Mutating a minibinder against an archaeal adenine methyltransferase

Our target is the adenine methyltransferase from Candidatus Pacearchaeota archaeon.

Target sequence: MKKERPEHGYWIIPPEIYNYLNKEFDFKFDPCPNPRPKEFNGLEVDWKKSNWVNPPFWAGITAWVRKALAEQEKGNSSVLILPLDNWVRLLLDAKAEVRVVGSHEWLHTKDGSRRKAPRPSFLFILRSSPKDIVETNGGK

Starting binder sequence: QSRKARAARRLLEEALAMNRELQALLRGEPPGPPTDDDVDTSPDVDEDHPLVVDFYDWVDREAKAIQ

Backbone model:
Amino acid sequence: MKKERPEHGYWIIPPEIYNYLNKEFDFKFDPCPNPRPKEFNGLEVDWKKSNWVNPPFWAGITAWVRKALAEQEKGNSSVLILPLDNWVRLLLDAKAEVRVVGSHEWLHTKDGSRRKAPRPSFLFILRSSPKDIVETNGGK
Amino acid sequence: QSRKARAARRLLEEALAMNRELQALLRGEPPGPPTDDDVDTSPDVDEDHPLVVDFYDWVDREAKAIQ
């Protein structure tokens, strides 16, 4: 698919990549689940201690970035997966750690098909404090 | 690593500047002052345009070289 569509909310990062990150970050909440549950809006709820944020790209990624920054001020960390666009400046100004993902596949939750992401992705890591980053999961 | 993180930040800063110029070109507008950070350009751009494809290919190659 060449363009992002409303139904792209069925695309997730492949489990092998997610599981690798989850070993490091121990995610407790996903405010942008794909598919999204009926009447659920992750912008309007409190997040948890460690958050995985794969927002809908068609629906204003900047709002999700600002929400993640607000959650960081409350002591909640987040890892966002985003392509390049203007919202990245907000994250760089906030001193987010950056990791490259580059080209990768998206996994369709309905049929298990995979497609190459049309834009390379980056991870943006918003830590709440240094001692919270690996406190529960890095002990061994 | 810290070195890889710094390289990724430099790539993003360079790529953002190039993307702003490319998007203005594709919209037929002169280069102007920087737009607000909360302007999402993705829905307004033909991602199939050859220059857009070439730009993302360059970003991907540079990102892979950091990894």
């Amino acid at each position: 698919m060449k363009k992002e569509r409303p139904e792209h909310g069925y695309w997730i990062i492949p489990p092998e990549i997610y599981n690798y990150l989850n070993k490091e970050f121990d995610f407790k909440f996903d405010p942008c689940p794909n598919p999204r549950p009926k009447e659920f809006n992750g912008l309007e709820v409190d997040w948890k201690k460690s958050n995985w944020v794969n927002p809908p790209f068609w629906a204003g990624i900047t709002a999700w970035v600002r929400k993640a920054l607000a959650e960081q001020e409350k002591g909640n960390s987040s890892v966002l997966i985003l392509p390049l666009d203007n919202w990245v400046r907000l994250l760089l100004d906030a001193k987010a750690e950056v990791r490259v993902v580059g080209s990768h596949e998206w996994l369709h939750t309905k049929d298990g098909s995979r497609r190459k992401a049309p834009r390379p992705s980056f991870l943006f890591i918003l830590r709440s404090s240094p001692k919270d980053i690996v406190e529960t999961n890095g002990g061994k | 690593q810290s070195r890889k993180a710094r390289a990724a930040r430099r790539l993003l800063e360079e790529a953002l500047a190039m993307n702003r110029e490319l998007q203005a070109l594709l919209r037929g507008e002169p280069p102007g002052p920087p737009t607000d950070d909360d302007v999402d350009t993705s829905p307004d751009v033909d991602e199939d345009h050859p220059l857009v494809v070439d730009f993302y290919d360059w970003v991907d190659r540079e990102a892979k070289a950091i990894q």

Every structure and every change in binding here is predicted, not measured.

Mutant E13D gives a large loss in predicted affinity. In the binder's first helix, Glu13 only grazes the target's Leu92, yet with aspartate the binder cannot be placed reliably. The contacts don't explain this, though aspartate's poor fit in helices might.

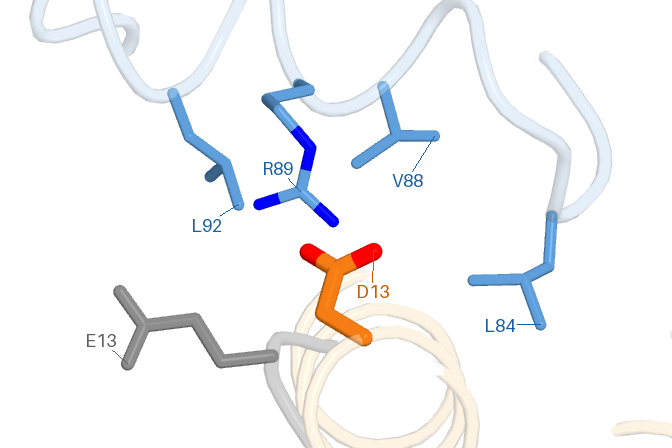
E13D near target Arg89 and Leu92, overlaid on the parent's pose, with the old side chain gray, the new one orange and target residues blue. Throughout, dashed lines are the polar contacts of just the one model drawn; only those that persist from model to model count as bonds in the text.

Provided R9L and R20V are present, the binder's hold is predicted to loosen sharply. In the parent, our best design so far, Arg9 of the first helix lies against target Leu92 and hydrogen-bonds to its backbone, while Arg20 sits near target Arg89. The mutant has no dependable pose, so losing that bond may outweigh any relief of charge repulsion.

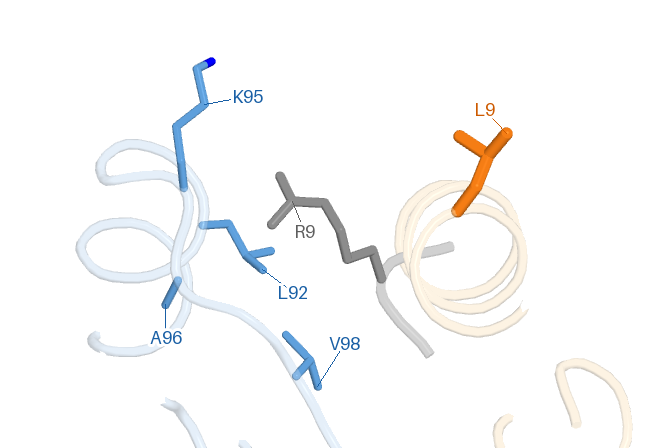
R9L on the parent's pose, near target Leu92 and Ala96.

Our model estimates that L16W, N19I, Y56L and V59F together greatly diminish binding. The parent's Leu16 rests on target Leu84, Asp85 and Val88, with its Asn19 at the edge. Its third helix sets Tyr56 and Val59 around target Pro120. Both patches change and no clear complex emerges, so we cannot blame one mutation.

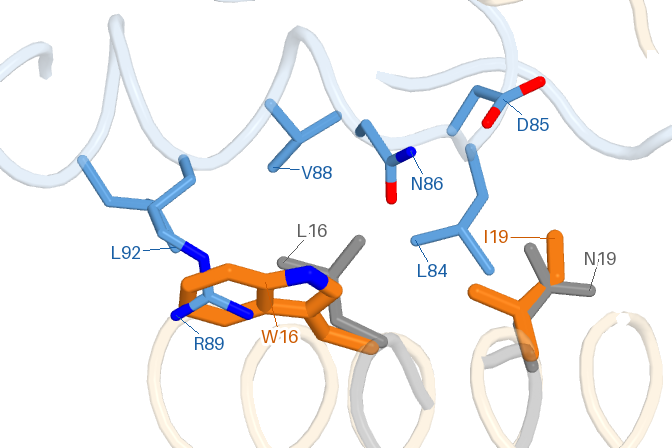
L16W and N19I on the parent's pose, facing target Leu84, Asp85 and Val88.

Mutant A15L brings a steep fall in predicted affinity. The binder's Ala15 fits against target Leu84, and with leucine the docking becomes uncertain. There is probably too little room for the larger side chain.

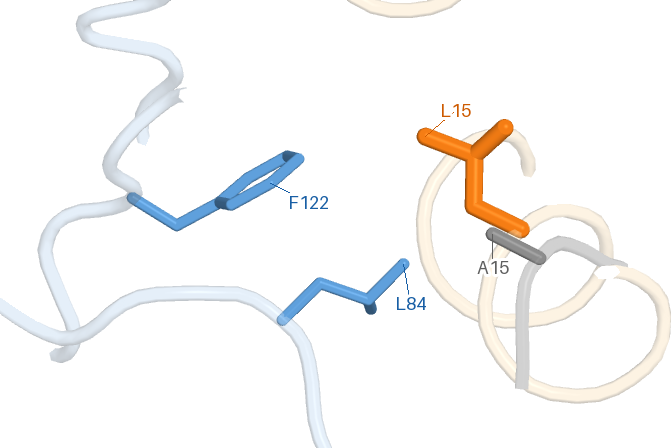
A15L beside target Leu84 and Phe122.

With L11I, V39L, E47I and I66L present, the modelled hold stays about the same. Binder position 11 loses target Phe122, and position 47 trades a salt bridge with target Arg119 for packing. Meanwhile, the binder's Leu39 settles against target Asn86 and Trp87, and its Leu66 against target Val100. Gains and losses seem to cancel, and we keep the parent.

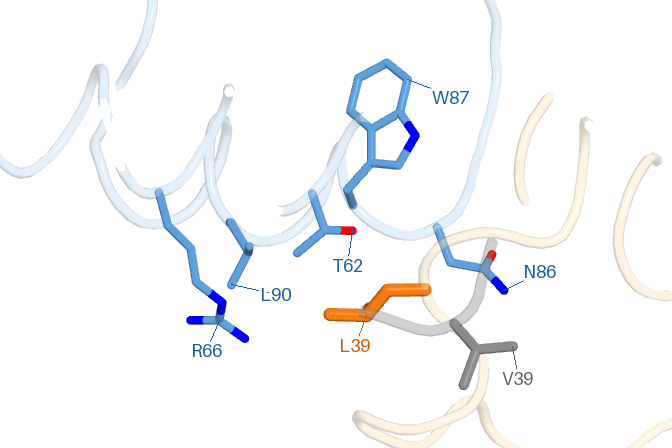
V39L beside target Asn86 and Trp87.

Our model estimates that L11K weakens binding severely. The binder's Leu11 lies on the ring of target Phe122, and lysine leaves no convincing complex. A charge is likely to be costly on this greasy surface.

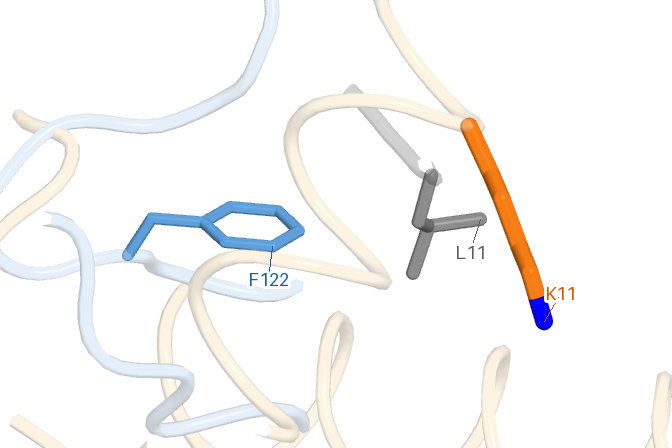
L11K on the parent's pose, beside target Phe122.

The mutant with L12Y, D36E, V39E and Q67R shows a large loss of predicted affinity. The parent's Leu12 nestles among target Val88, Leu92, Val98, Phe122 and Phe124, where tyrosine may be too big. But its Val39 and Gln67 also make hydrogen bonds, and its Asp36 brushes target Asn86. Without a reliable structure, the cause stays open.

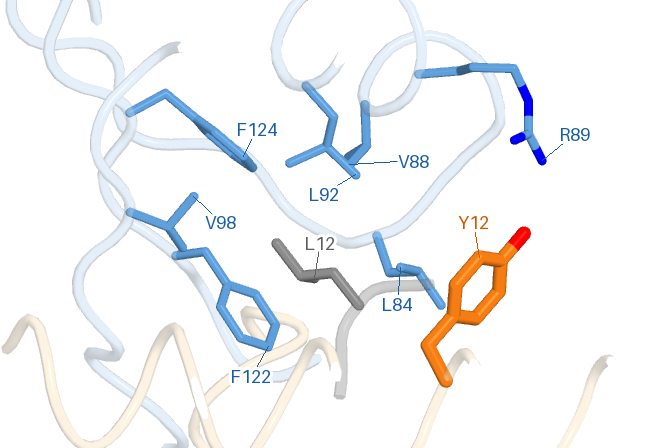
L12Y on the parent's pose, among target Val88, Leu92, Val98, Phe122 and Phe124.

Provided L16F, N19L, D40E and D60S are present, the hold is expected to tighten. The binder shifts, its Phe16 reaching target Asn86 and Arg89 and its Leu19 covering target Leu84 and Asp85. In its second helix, Asp40 sits near the like-charged target Asp85, whereas the longer Glu40 pairs with target Arg66. Binder position 60 gives up a hydrogen bond to target Ser103. Better packing and charge pairing plausibly outweigh that, and all four mutations enter the new parent.

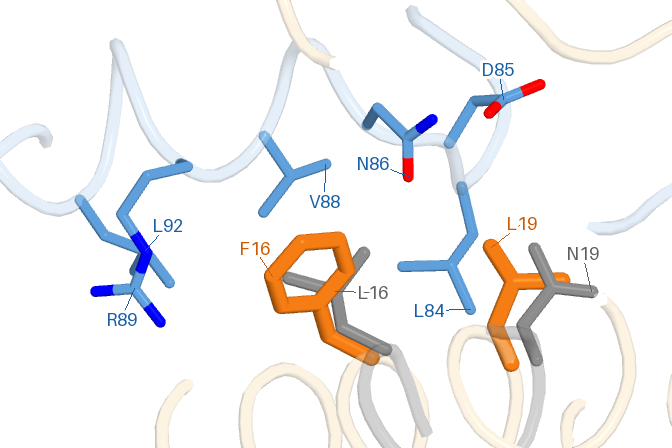
L16F and N19L beside target Leu84, Asp85, Asn86 and Arg89.

Our model estimates that S2Q with A8Y diminishes binding. Binder position 2 makes no lasting contact either way. Its Tyr8 keeps alanine's contacts with target Val98 and Arg99 and adds Val100, but the binder's tail loses contacts with target Val100 and Val101. Perhaps the ring crowds it out.

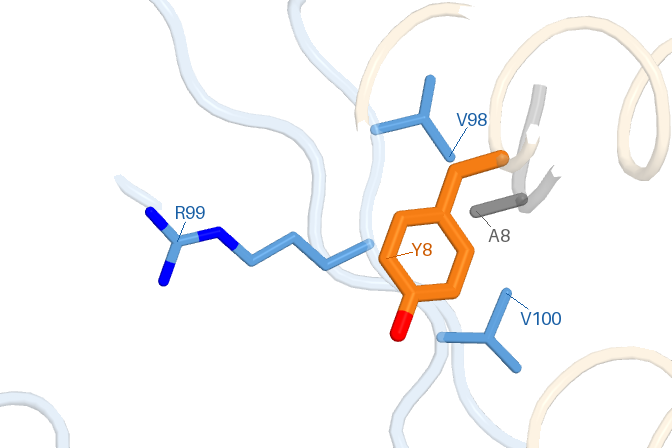
A8Y against target Val98, Arg99 and Val100.

The mutant with E13R and D48S gains predicted affinity. The binder's Arg13 lays its long side chain on target Leu92, which glutamate hardly reaches, while loop position 48 loses a salt bridge to target Lys3. Elsewhere, binder Thr35 and Asp36 engage target Arg89, and binder Phe16 leaves target Leu84 and Asp85. We cannot divide the credit, and both mutations carry forward.

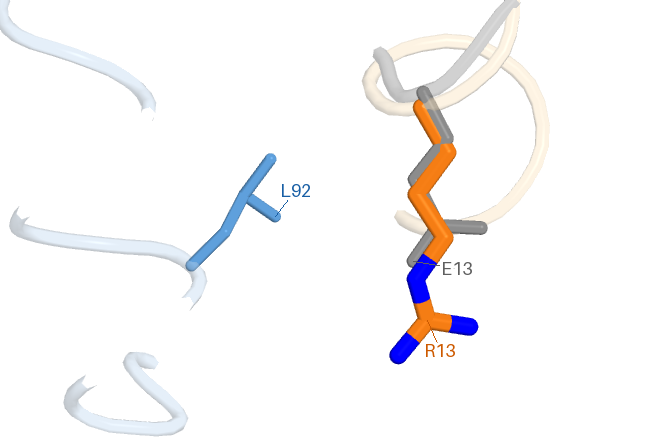
E13R beside target Leu92.

With A5M, E47N, F55M and Y56W in place, the computed hold loosens drastically. The parent's Ala5 is marginal, but its Glu47 pairs with target Arg119, its Phe55 covers target Leu84, and its Tyr56 lies along target Pro118 to Pro120. Disturbing these together may be why no clear pose remains.

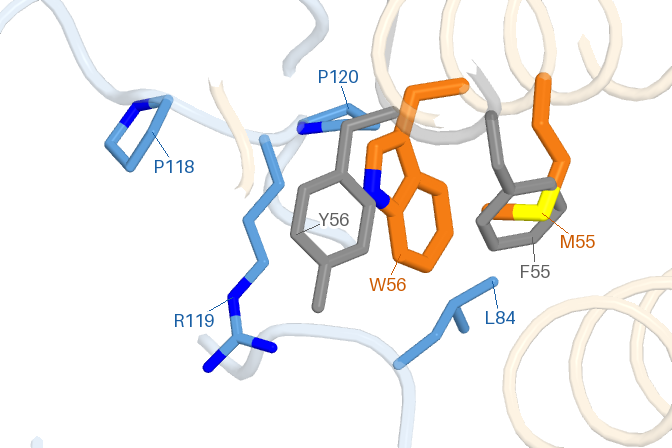
Y56W and F55M near target Leu84, Pro118, Arg119 and Pro120.

Our model estimates that A8S with E40L reduces binding. The binder's more polar Ser8 keeps target Val98 but loses Arg99, and its Leu40 cannot form the salt bridge to target Arg66. The binder shifts and finds new hydrogen bonds, apparently without making up the difference.

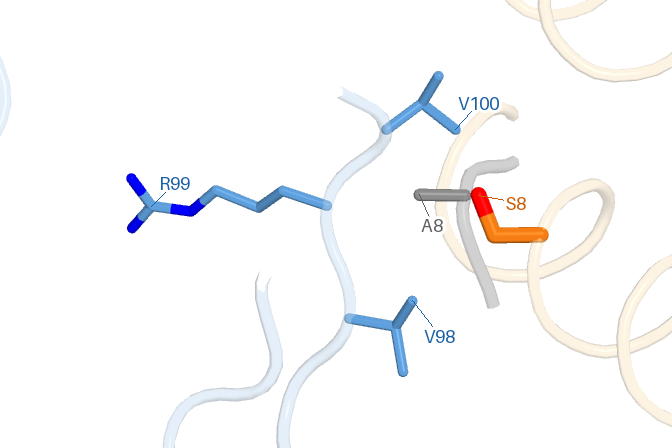
A8S beside target Val98, Arg99 and Val100.

The mutant carrying A8E, L12A, A15G and S42D loses heavily in predicted affinity. We have no trustworthy structure, but several suspects. In the binder, Glu8 brings charge toward target Val98, Ala12 underfills the hydrophobic pocket, Gly15 may weaken the helix, and Asp42 turns a hydrogen-bond partner of target Asp85 into a like charge.

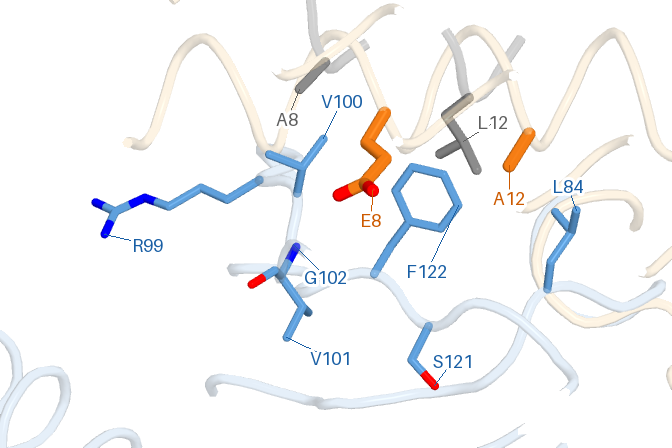
L12A and A8E on the parent's pose, near target Arg99, Val100 and Phe122.

Provided R13K, L19P, D38S and S60D are present, the hold is predicted to slacken greatly. The parent's Arg13, Leu19 and Asp38 meet target Leu92, Leu84 and Asn86 respectively, while its Ser60 is peripheral. The mutant finds no definite placement. Proline may break the first helix, though it is not tested alone.

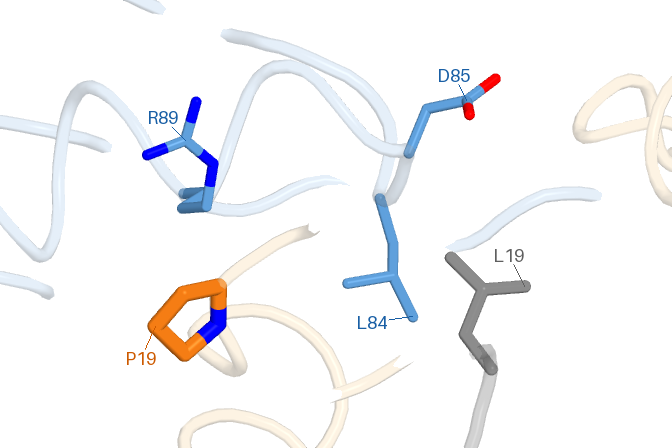
L19P on the parent's pose, near target Leu84, Asp85 and Arg89.

Our model estimates that T35N, E40Q, I66V and Q67M sharply diminish binding. The binder's tail still touches target Val100, but its backbone bond to target Val101 disappears, as does the hydrogen bond from binder position 35 to target Arg89. Its neutral Gln40 loses the salt bridge to target Arg66. These polar losses probably add up.

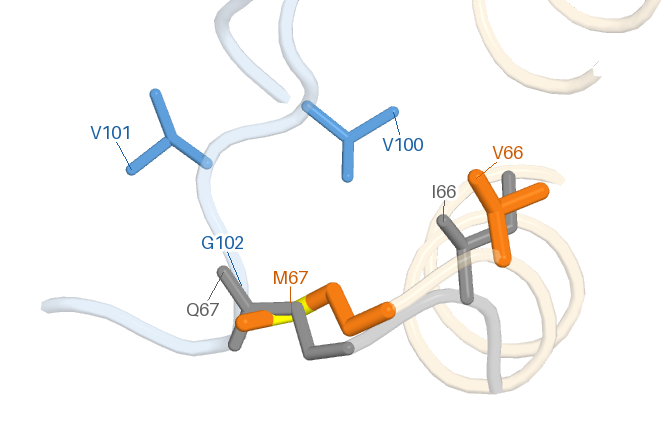
Q67M and I66V beside target Val100, Val101 and Gly102.

Mutant L11K, now made on the current parent, gives a large loss in predicted affinity. Binder Leu11 still rests on target Phe122, and lysine again leaves the docking unresolved, suggesting a lasting need for a nonpolar residue.

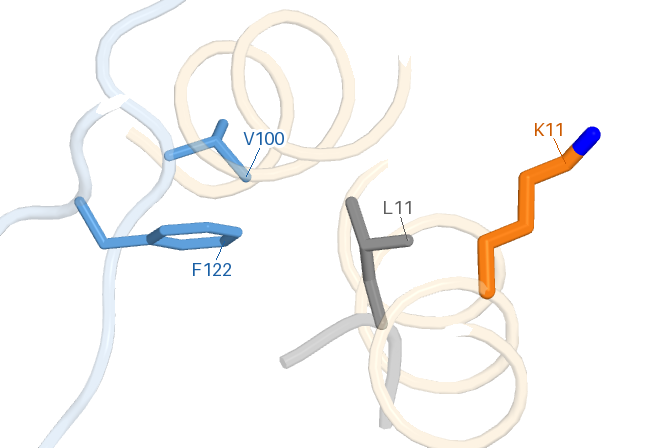
L11K on the parent's pose, near target Val100 and Phe122.

With V39I present, the binder's hold is predicted to tighten. Like valine, Ile39 in the second helix touches target Arg89 and Leu90 and hydrogen-bonds through its backbone to target Thr62. Binder Arg20 and Pro34 gain contacts with target Asn86, while binder Thr35, Asp36 and Asp38 lose polar ones. The extra carbon may fill space better, though the contacts don't settle it. We keep this mutation.

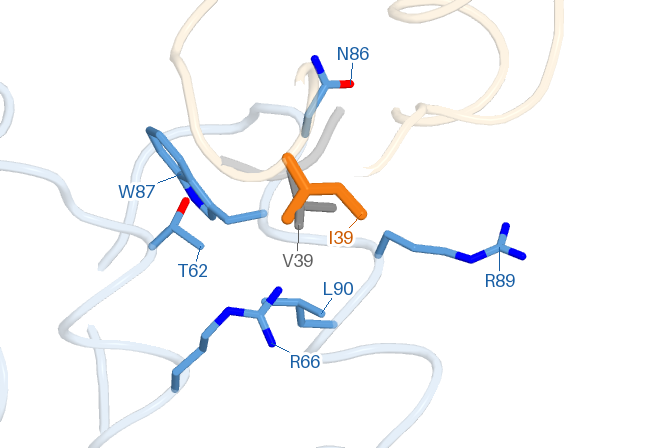
V39I beside target Thr62, Arg89 and Leu90.

That mutant is our best design, with far better predicted binding than the start. It carries E13R, L16F, N19L, V39I, D40E, D48S and D60S.

Final sequence: QSRKARAARRLLREAFAMLRELQALLRGEPPGPPTDDDIETSPDVDESHPLVVDFYDWVSREAKAIQ

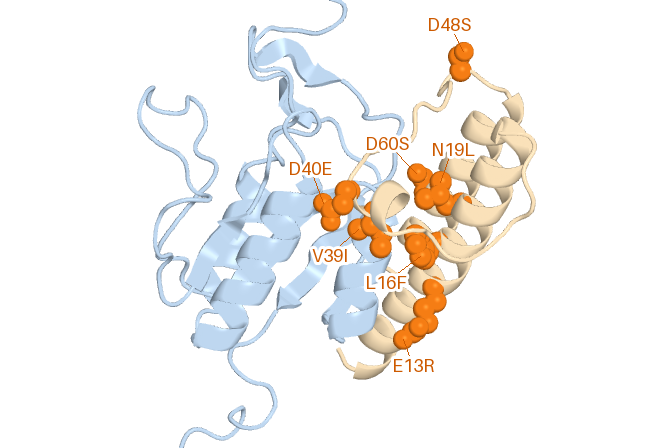
The final complex, with the target pale blue, the binder pale orange and side chains that differ from the start as orange spheres.

So what does this target want? The predictions favor a hydrophobic face on the binder's first helix, with Leu11 on target Phe122, Leu12 in the neighboring pocket, and small alanines at 8 and 15. Binder Arg13, Phe16 and Leu19 extend that face, though each arrives alongside other mutations. In the second helix, they favor isoleucine at 39 and, on the evidence of combined mutations, glutamate at 40 facing target Arg66. They also favor keeping binder Ser42 by target Asp85, and the aromatic Phe55 and Tyr56 of the third helix. They argue against charge at 11, bulk at 15 and aspartate at 13 and, less directly, against resizing Leu12, neutralizing Glu40, or putting glycine or proline into the first helix.